Antibody Fv design against a Bifidobacterium type I restriction enzyme R protein domain

The target is a type I restriction enzyme R protein N-terminal domain-containing protein from Bifidobacterium.

Target sequence: MSNTGFKVRFDENGDIVDILGGGCLKSTPEEKVRQRFIETLINEYHYPANTIRREVPIQHGSKELRDKDGNPVRADIVVYASKAACLNRDQGKINFVVECKQVRRRAGRRGENHP

Starting Fv, numbered sequentially along each chain: VH: EVQLVQSGAEVKKPGASVKVSCKASGYNFTKSYMYWVRQAPGQGLEWIGEIYPARGSTNFNEKFKSRATLTVDTSTSTAYLELSSLRSEDTAVYYCARGSRFRYWGQGTLVTVSS VL: DIQMTQSPSSLSASVGDRVTITCKASQNVLLQLAWFQQKPGKAPKGLIYSAKKLASGVPSRFSGSGSGTDFTLTISSLQPEDFATYYCQQWAGIVITFGQGTKVEIK

In silico complex, binder last:
Amino acid sequence: MSNTGFKVRFDENGDIVDILGGGCLKSTPEEKVRQRFIETLINEYHYPANTIRREVPIQHGSKELRDKDGNPVRADIVVYASKAACLNRDQGKINFVVECKQVRRRAGRRGENHP
Amino acid sequence: EVQLVQSGAEVKKPGASVKVSCKASGYNFTKSYMYWVRQAPGQGLEWIGEIYPARGSTNFNEKFKSRATLTVDTSTSTAYLELSSLRSEDTAVYYCARGSRFRYWGQGTLVTVSS
Amino acid sequence: DIQMTQSPSSLSASVGDRVTITCKASQNVLLQLAWFQQKPGKAPKGLIYSAKKLASGVPSRFSGSGSGTDFTLTISSLQPEDFATYYCQQWAGIVITFGQGTKVEIK
């Protein structure tokens, strides 16, 4: 059974309550877009909420992949193949990755929407 | 300091309507959800619905959707619950609460519905 | 709607007892579960949020555990002021729902 009916909410300070249960996030335009897309993945496309993570660091071997400025490369949204793969952040079992803004591409990631 | 001050107790006849107010202070009223919850005597907590004051958008427990109206007056930082077509089983204490974790609650408003 | 079922509905306990209350969701709510305490004539008071996090000012004898569908509130050593009714609540869904409550009474 899918986790239908999830909703993005805002806390008493106007910050976003992470739809994935991760606490409160700054209500930036970027985070609003990410949260709305996750809401759509769950509610419209029926991906289980427990297979989805946000801002996932990308590993190359045992090391965190970094861009040319030394910053960690992070996927905006990752949908894993299973609950177990999501819990363990198993990069070998990613279903797909979503980049919420297409102006940004990093080595080892692809911008891909699954509407 | 965050405060939620509700209107006083009401006695109504079946078929009437009641409008309960909740005046908020001490926070950004427009950027935080306001929730309405009721509790019949000797019974548990029952969520009625929510309103996001900045947009006026609402969601309801399906049980109340046809009879409940949630509104706000941002100039006075006041939220309102109106419940129509009252029945004896609507006798309850009605609470407003704010924030995603229901951190702040009003003092409650007893609504008694009797012939 | 996501149904929340608490167990037990009521219990009797003595000061100093360890008390465990369970809450089961009809579908996955991740960590979006809270626990509330309510005394007669008062509004509910938050104890635990995000399944495991203690609310400010709540004594450390209260703890929460679980994720997904199965959650537990534990009071490690019951105190006289802990005799109350306890509710779980999920806020993951569009419709927010509460458990039916667990009344903790003095034995």
């Amino acid at each position: 059974m899918s986790n239908t009916g999830f909703k993005v909410r805002f806390d008493e300070n106007g910050d976003i309550v992470d739809i994935l249960g991760g606490g409160c996030l700054k209500s930036t335009p970027e985070e609003k877009v990410r949260q709305r897309f996750i809401e759509t993945l769950i509610n419209e496309y029926h991906y289980p909420a427990n297979t989805i993570r946000r801002e996932v660091p990308i590993q190359h071997g045992s090391k965190e992949l970094r861009d040319k400025d030394g910053n960690p490369v992070r996927a905006d949204i990752v949908v894993y193949a299973s609950k177990a793969a999501c819990l363990n952040r198993d990069q070998g079992k990613i279903n797909f990755v979503v980049e919420c803004k297409q102006v940004r591409r990093r080595a080892g990631r692809r911008g891909e929407n699954h509407p | 300091e965050v405060q939620l001050v509700q209107s006083g107790a009401e006695v109504k006849k079946p078929g009437a309507s009641v409008k309960v107010s909740c005046k908020a202070s001490g926070y950004n009223f427009t950027k935080s959800y306001m929730y309405w919850v009721r509790q019949a005597p000797g019974q548990g907590l029952e969520w009625i619905g929510e309103i996001y004051p900045a947009r006026g958008s609402t969601n309801f427990n399906e049980k109340f959707k046809s009879r409940a109206t949630l509104t706000v007056d941002t100039s006075t930082s006041t939220a309102y619950l109106e419940l129509s077509s009252l029945r004896s089983e609507d006798t309850a204490v009605y609470y407003c609460a704010r924030g995603s974790r229901f951190r702040y609650w009003g003092q409650g408003t007893l609504v008694t519905v009797s012939s | 709607d996501i149904q929340m079922t608490q167990s037990p509905s009521s219990l009797s306990a003595s000061v100093g007892d360890r008390v465990t209350i369970t809450c089961k969701a009809s579908q996955n709510v991740l960590l979006q579960l809270a626990w509330f305490q309510q005394k007669p004539g008062k509004a509910p008071k938050g104890l635990i949020y995000s399944a495991k996090k203690l609310a400010s000012g709540v004594p450390s004898r209260f703890s929460g555990s679980g994720s997904g569908t199965d959650f537990t509130l534990t009071i490690s050593s019951l105190q006289p002021e802990d005799f109350a009714t306890y509710y779980c609540q999920q806020w993951a869904g569009i419709v927010i729902t509460f458990g039916q409550g667990t009344k903790v009474e003095i034995k």

All structures, and all effects of changes on binding, are computed rather than measured.

The first variant is heavy E50Y/R55Y. In the starting design, which serves as the reference, E50 forms a salt bridge with target R9, and R55 lies near the like charge of target R36. Predicted affinity is lower. The variant cannot be placed reliably, but losing the salt bridge may cost more than removing the repulsion gains.

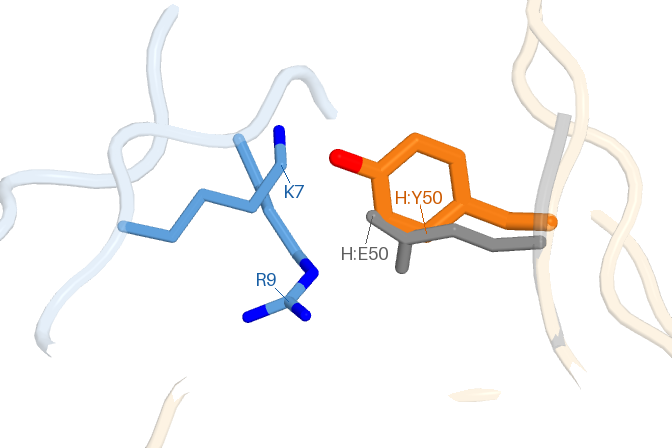
Heavy E50Y laid onto the reference pose, with the old side chain gray, the new one orange and target K7 and R9 blue. Dashes in these pictures mark polar contacts in a single prediction; a bond that most other predictions lack is treated as absent in the text.

Heavy S32Y/G99A enlarges two residues that graze target E12, with S32 also brushing target D11. It comes out behind in the prediction. No dependable pose shows why, though tyrosine may be too bulky here.

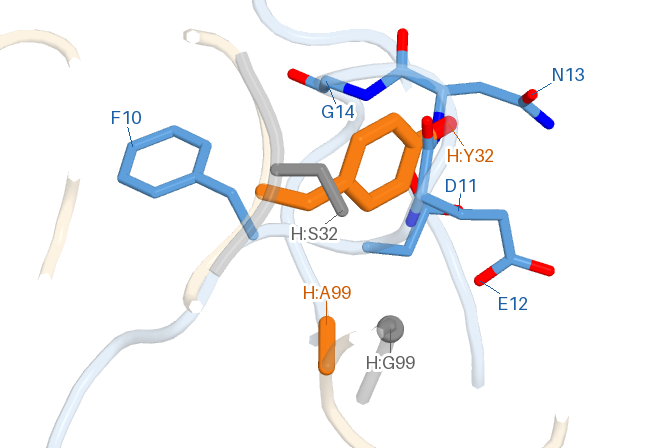
Heavy S32Y/G99A laid onto the reference pose, beside target F10 to G14.

Heavy Y33L is combined with light Q27D/N28L. Y33 hydrogen-bonds to target K7 and rests against target R9, Q27 bonds to the target T4 backbone, and N28 skims target F6 and N50. The set is predicted to impair binding. Its pose is uncertain, and no single change can be blamed.

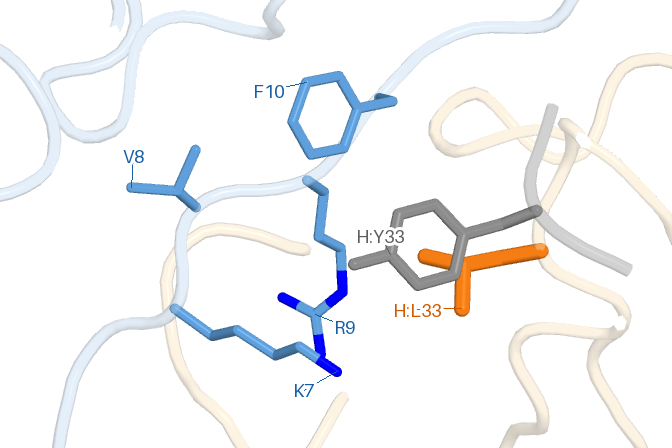
Heavy Y33L with target K7, V8, R9 and F10.

Heavy G99R with light L31Q alters residues in marginal contact with target E12 and G21, respectively. Predicted affinity falls. Arginine could in principle pair with the glutamate, but there is no trustworthy structure to show whether it fits.

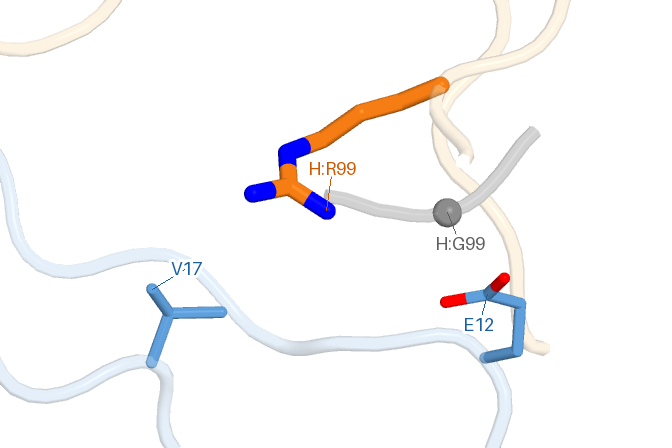
Heavy G99R with target E12 and V17.

Next come heavy Y52L and light G93A. Y52 lies against target F10, and the G93 backbone hydrogen-bonds to target R9. The pair is predicted to be neutral and is not kept. A93 retains the bond and meets target T4, while L52 has no stable contact and heavy R98 lets go of target E12, so gains and losses may cancel.

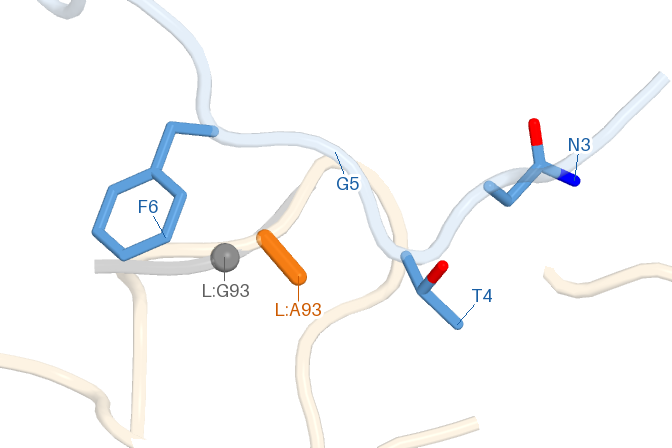
Light G93A with target N3, T4, G5 and F6.

Heavy Y52F/R103Q removes the hydroxyl from the ring beside target F10 and replaces an arginine salt-bridged to target E12. This is predicted to be deleterious. The pose is unresolved, but the lost charge pair is a plausible cause.

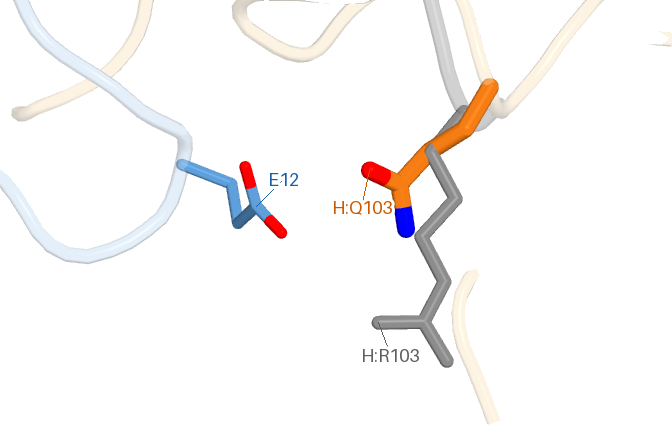
Heavy R103Q with target E12.

Heavy Y33D/R101K replaces the CDR-H1 tyrosine touching target K7 and R9 and a CDR-H3 arginine salt-bridged to target E12. Predicted affinity rises, and this variant becomes the reference. D33 hydrogen-bonds to the target F10 backbone, while K101 makes only glancing contacts. Heavy Y35 now packs against target R9, and heavy Y104 against target E12. A short acidic residue may suit the exposed backbone beside target R9, although its effect is not isolated.

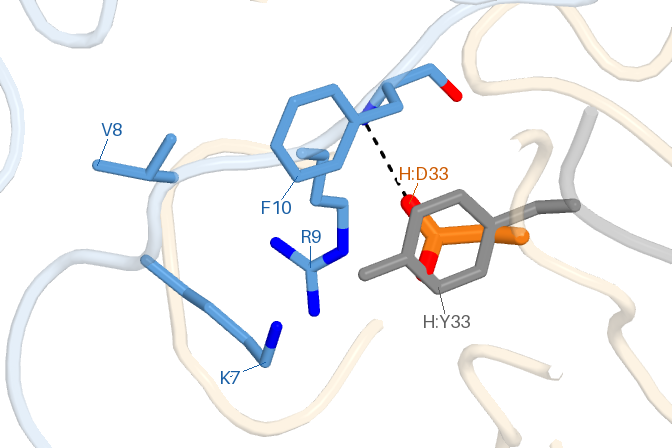
Heavy Y33D with target K7, V8, R9 and F10.

In heavy K101H/Y104I, the outgoing lysine grazes target D11, E12 and C24, and the tyrosine leans on target E12. Predicted affinity is about the same, so the reference stands. H101 stays peripheral and I104 has no lasting contact, suggesting that neither position contributes much here.

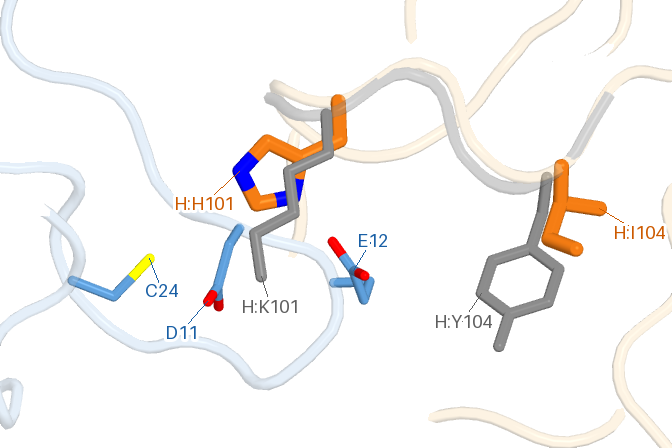
Heavy K101H/Y104I with target D11, E12 and C24.

Light L31N/W91Y changes a CDR-L1 leucine that just reaches target G21 and a CDR-L3 tryptophan whose backbone bonds to target R9. Predicted affinity is much higher, and both changes join the reference. N31 packs against target G21 and hydrogen-bonds to its backbone, Y91 keeps the bond to target R9, and light Q27 regains its bond to target T4. An amide probably suits the exposed backbone better than leucine does, though the smaller ring at light 91 may also help.

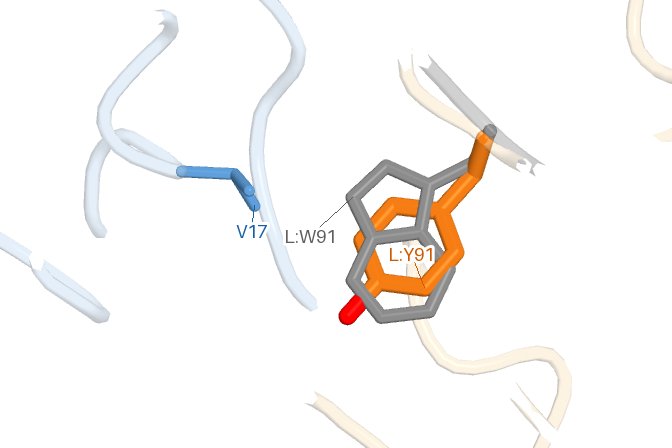
Light W91Y with target V17.

Heavy N28T/S32P is paired with light L30G. Heavy N28 brushes target E12, S32 packs against that glutamate and bonds to the target D11 backbone, and L30 nestles among target F6, L20, A49 and N50. The variant comes out far behind in the prediction. T28 and G30 make no stable contact, P32 loses the hydrogen bond, and light Q32 loses its bond to target I19. New heavy-chain contacts with target F10 and D11 apparently cannot replace the leucine's packing and the missing bonds.

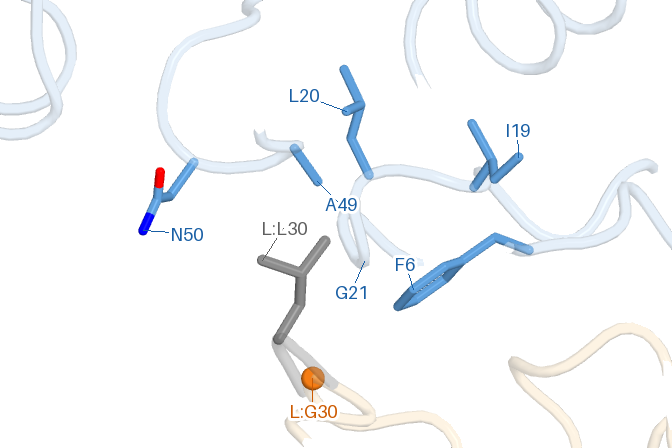
Light L30G with target F6, L20, A49, N50 and their neighbors.

Light Q27S/N28L shortens the glutamine bonded to the target T4 backbone and replaces the asparagine skimming target F6 and N50. Predicted affinity holds roughly steady, and the reference is retained. L28 packs against target A49 and N50, perhaps offsetting the loss of two hydrogen bonds, from light 27 to target T4 and from light N31 to target G21.

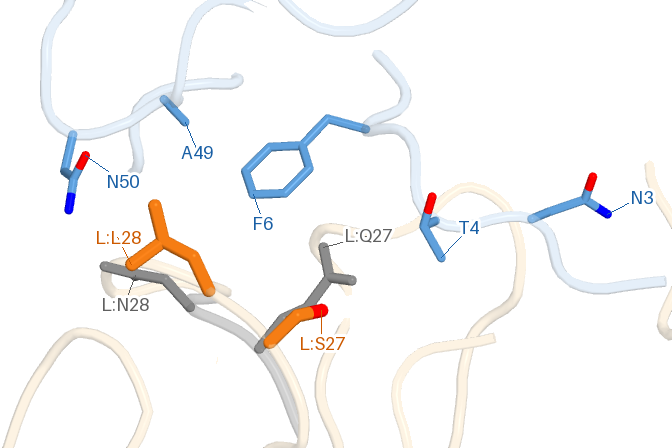
Light Q27S/N28L with target N3, T4, F6, A49 and N50.

Light G93N/I96L alters two partners of target R9, which bonds to the G93 backbone and rests against I96. Predicted affinity falls sharply. Both contacts survive and N93 adds a bond to the target G5 backbone, but heavy E50, light Q27 and light L30 lose contacts with target K7, T4 and N50, respectively. The new side chains may nudge the surrounding interface out of place.

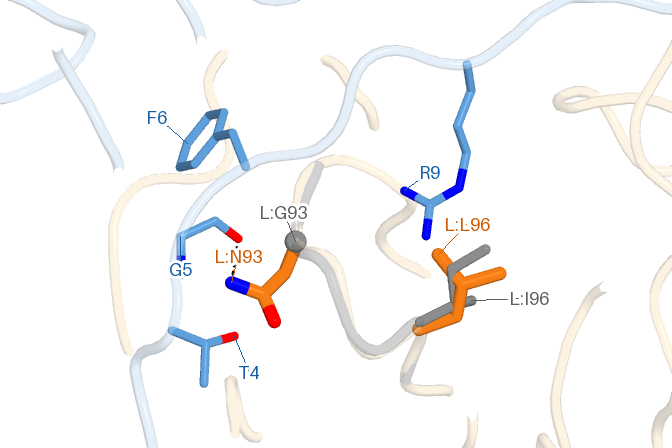
Light G93N/I96L with target T4, G5, F6 and R9.

Heavy N28R comes with light A92W. N28 lightly touches target E12, while A92 sits against target F6 and pairs backbone to backbone with target K7. The combination is predicted to be strongly deleterious. R28 finds no steady partner. W92 reaches target F6, I19 and A49 but gives up the backbone pairing, and light L30 loses target F6, which suggests that the indole crowds this site.

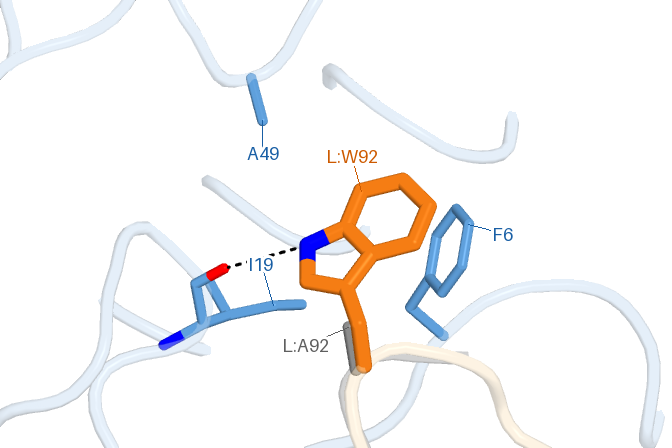
Light A92W with target F6, I19 and A49.

Light Q32M/A92E changes the same alanine and a glutamine that bonds to the target I19 backbone and packs against target G21. Predicted affinity is much lower. No reliable pose emerges, but methionine cannot reproduce the amide's hydrogen bonding, and a charge probably sits poorly against target F6.

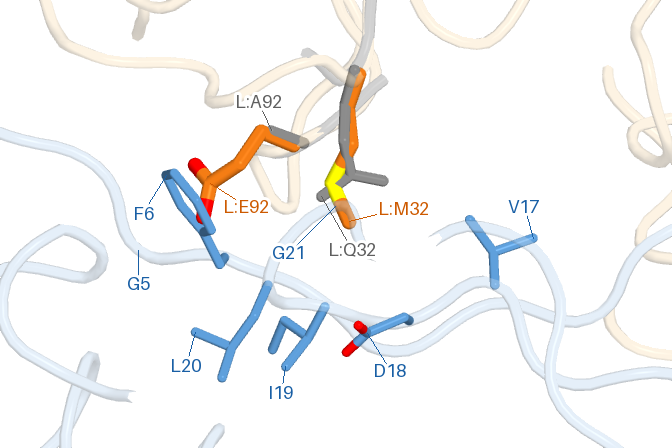
Light Q32M/A92E laid onto the reference pose, beside target G5, F6 and V17 to G21.

Heavy S32T with light G93Q replaces the serine contacting target D11 and E12 and the glycine bonded to target R9. This is predicted to impair binding greatly. T32 keeps its packing but loses the bond to the target D11 backbone. Q93 adds contacts with target T4 and G5, while light Q27 loses its bond to target T4 and light L30 leaves target N50. Those two losses also accompany G93N, hinting that larger residues at light 93 displace CDR-L1.

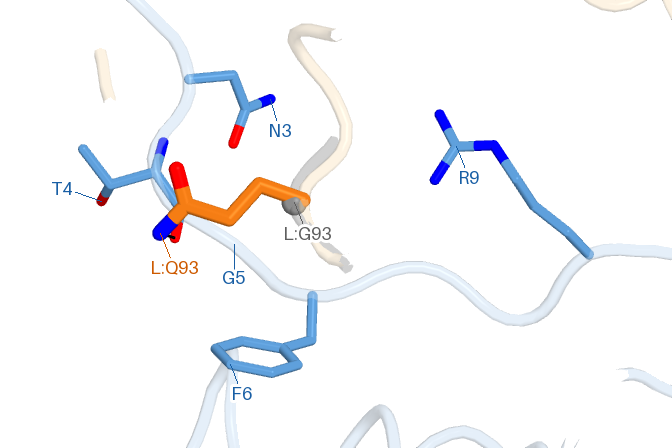
Light G93Q with target N3, T4, G5, F6 and R9.

Heavy Y52L/G99A is combined with light A92V. Y52 lies against target F10, G99 grazes target F10 to E12, and A92 contacts target F6 and K7. The variant comes out ahead in the prediction and becomes the reference. L52 now holds target F10, A99 remains marginal, and V92 keeps both the packing and the backbone pairing. Heavy Y27 and N28 gain contacts with target E12, and light D1 with target S2. Valine may fill its site better and CDR-H1 may settle closer, but the credit cannot be divided among the changes.

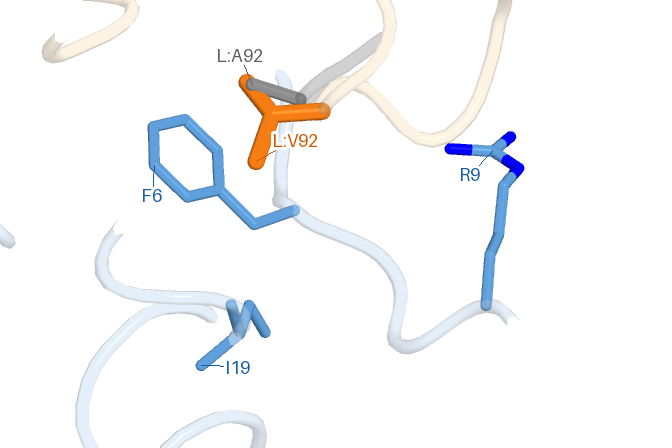
Light A92V with target F6, R9 and I19.

Heavy A54S/A99K is paired with light Q32N. A54 has no regular contact, A99 skims target F10 and E12, and Q32 bonds to the target D18 and I19 backbones while touching target G21. Predicted affinity falls steeply. The pose shifts, with K99 against target V17 and S54 still free. N32 keeps both bonds but leaves target G21, and hydrogen bonds to target S2, E12 and G21 disappear elsewhere. The long lysine, the shorter amide or both may force the shift.

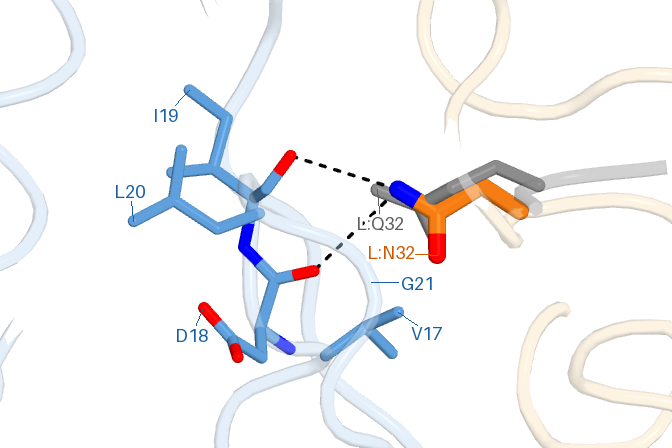
Light Q32N with target V17 to G21.

The best design overall carries heavy Y33D/Y52L/G99A/R101K and light L31N/W91Y/A92V. Its predicted affinity is far higher than that of the starting Fv, and its interface is modelled with confidence.

Final sequence: VH: EVQLVQSGAEVKKPGASVKVSCKASGYNFTKSDMYWVRQAPGQGLEWIGEILPARGSTNFNEKFKSRATLTVDTSTSTAYLELSSLRSEDTAVYYCARASKFRYWGQGTLVTVSS VL: DIQMTQSPSSLSASVGDRVTITCKASQNVLNQLAWFQQKPGKAPKGLIYSAKKLASGVPSRFSGSGSGTDFTLTISSLQPEDFATYYCQQYVGIVITFGQGTKVEIK

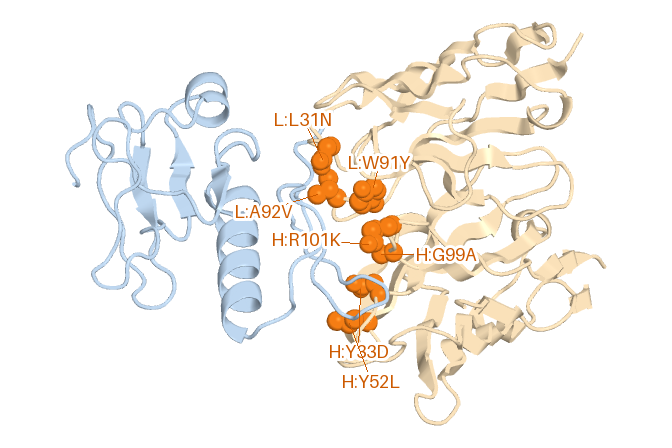
The whole final complex, with the target pale blue, the binder pale orange and side chains that differ from the start as orange spheres.

The predictions favor a binder that grips the target's loops through their backbone and surrounds target R9 and E12. On the heavy chain, that means acidic D33 and E50 around target R9, basic R98 at target E12, serine at 32 for the target D11 backbone, and a hydrophobic residue at 52 against target F10. Heavy R103 seems worth keeping, while heavy 101 and 104 appear tolerant. On the light chain, the predictions favor aliphatic L30 and V92 against target F6, amides N31 and Q32 along target D18 to G21, and a CDR-L3 backbone free to bond with target G5, K7 and R9.

Since every variant combines changes, the things to avoid are inferences: long basic residues at heavy 99, replacing heavy S32 or light Q32, stripping the side chain from light 30, bulk or negative charge at light 92, and residues larger than alanine at light 93. Extra local contacts tend not to raise predicted affinity when they come at the expense of the existing hydrogen bonds and packing.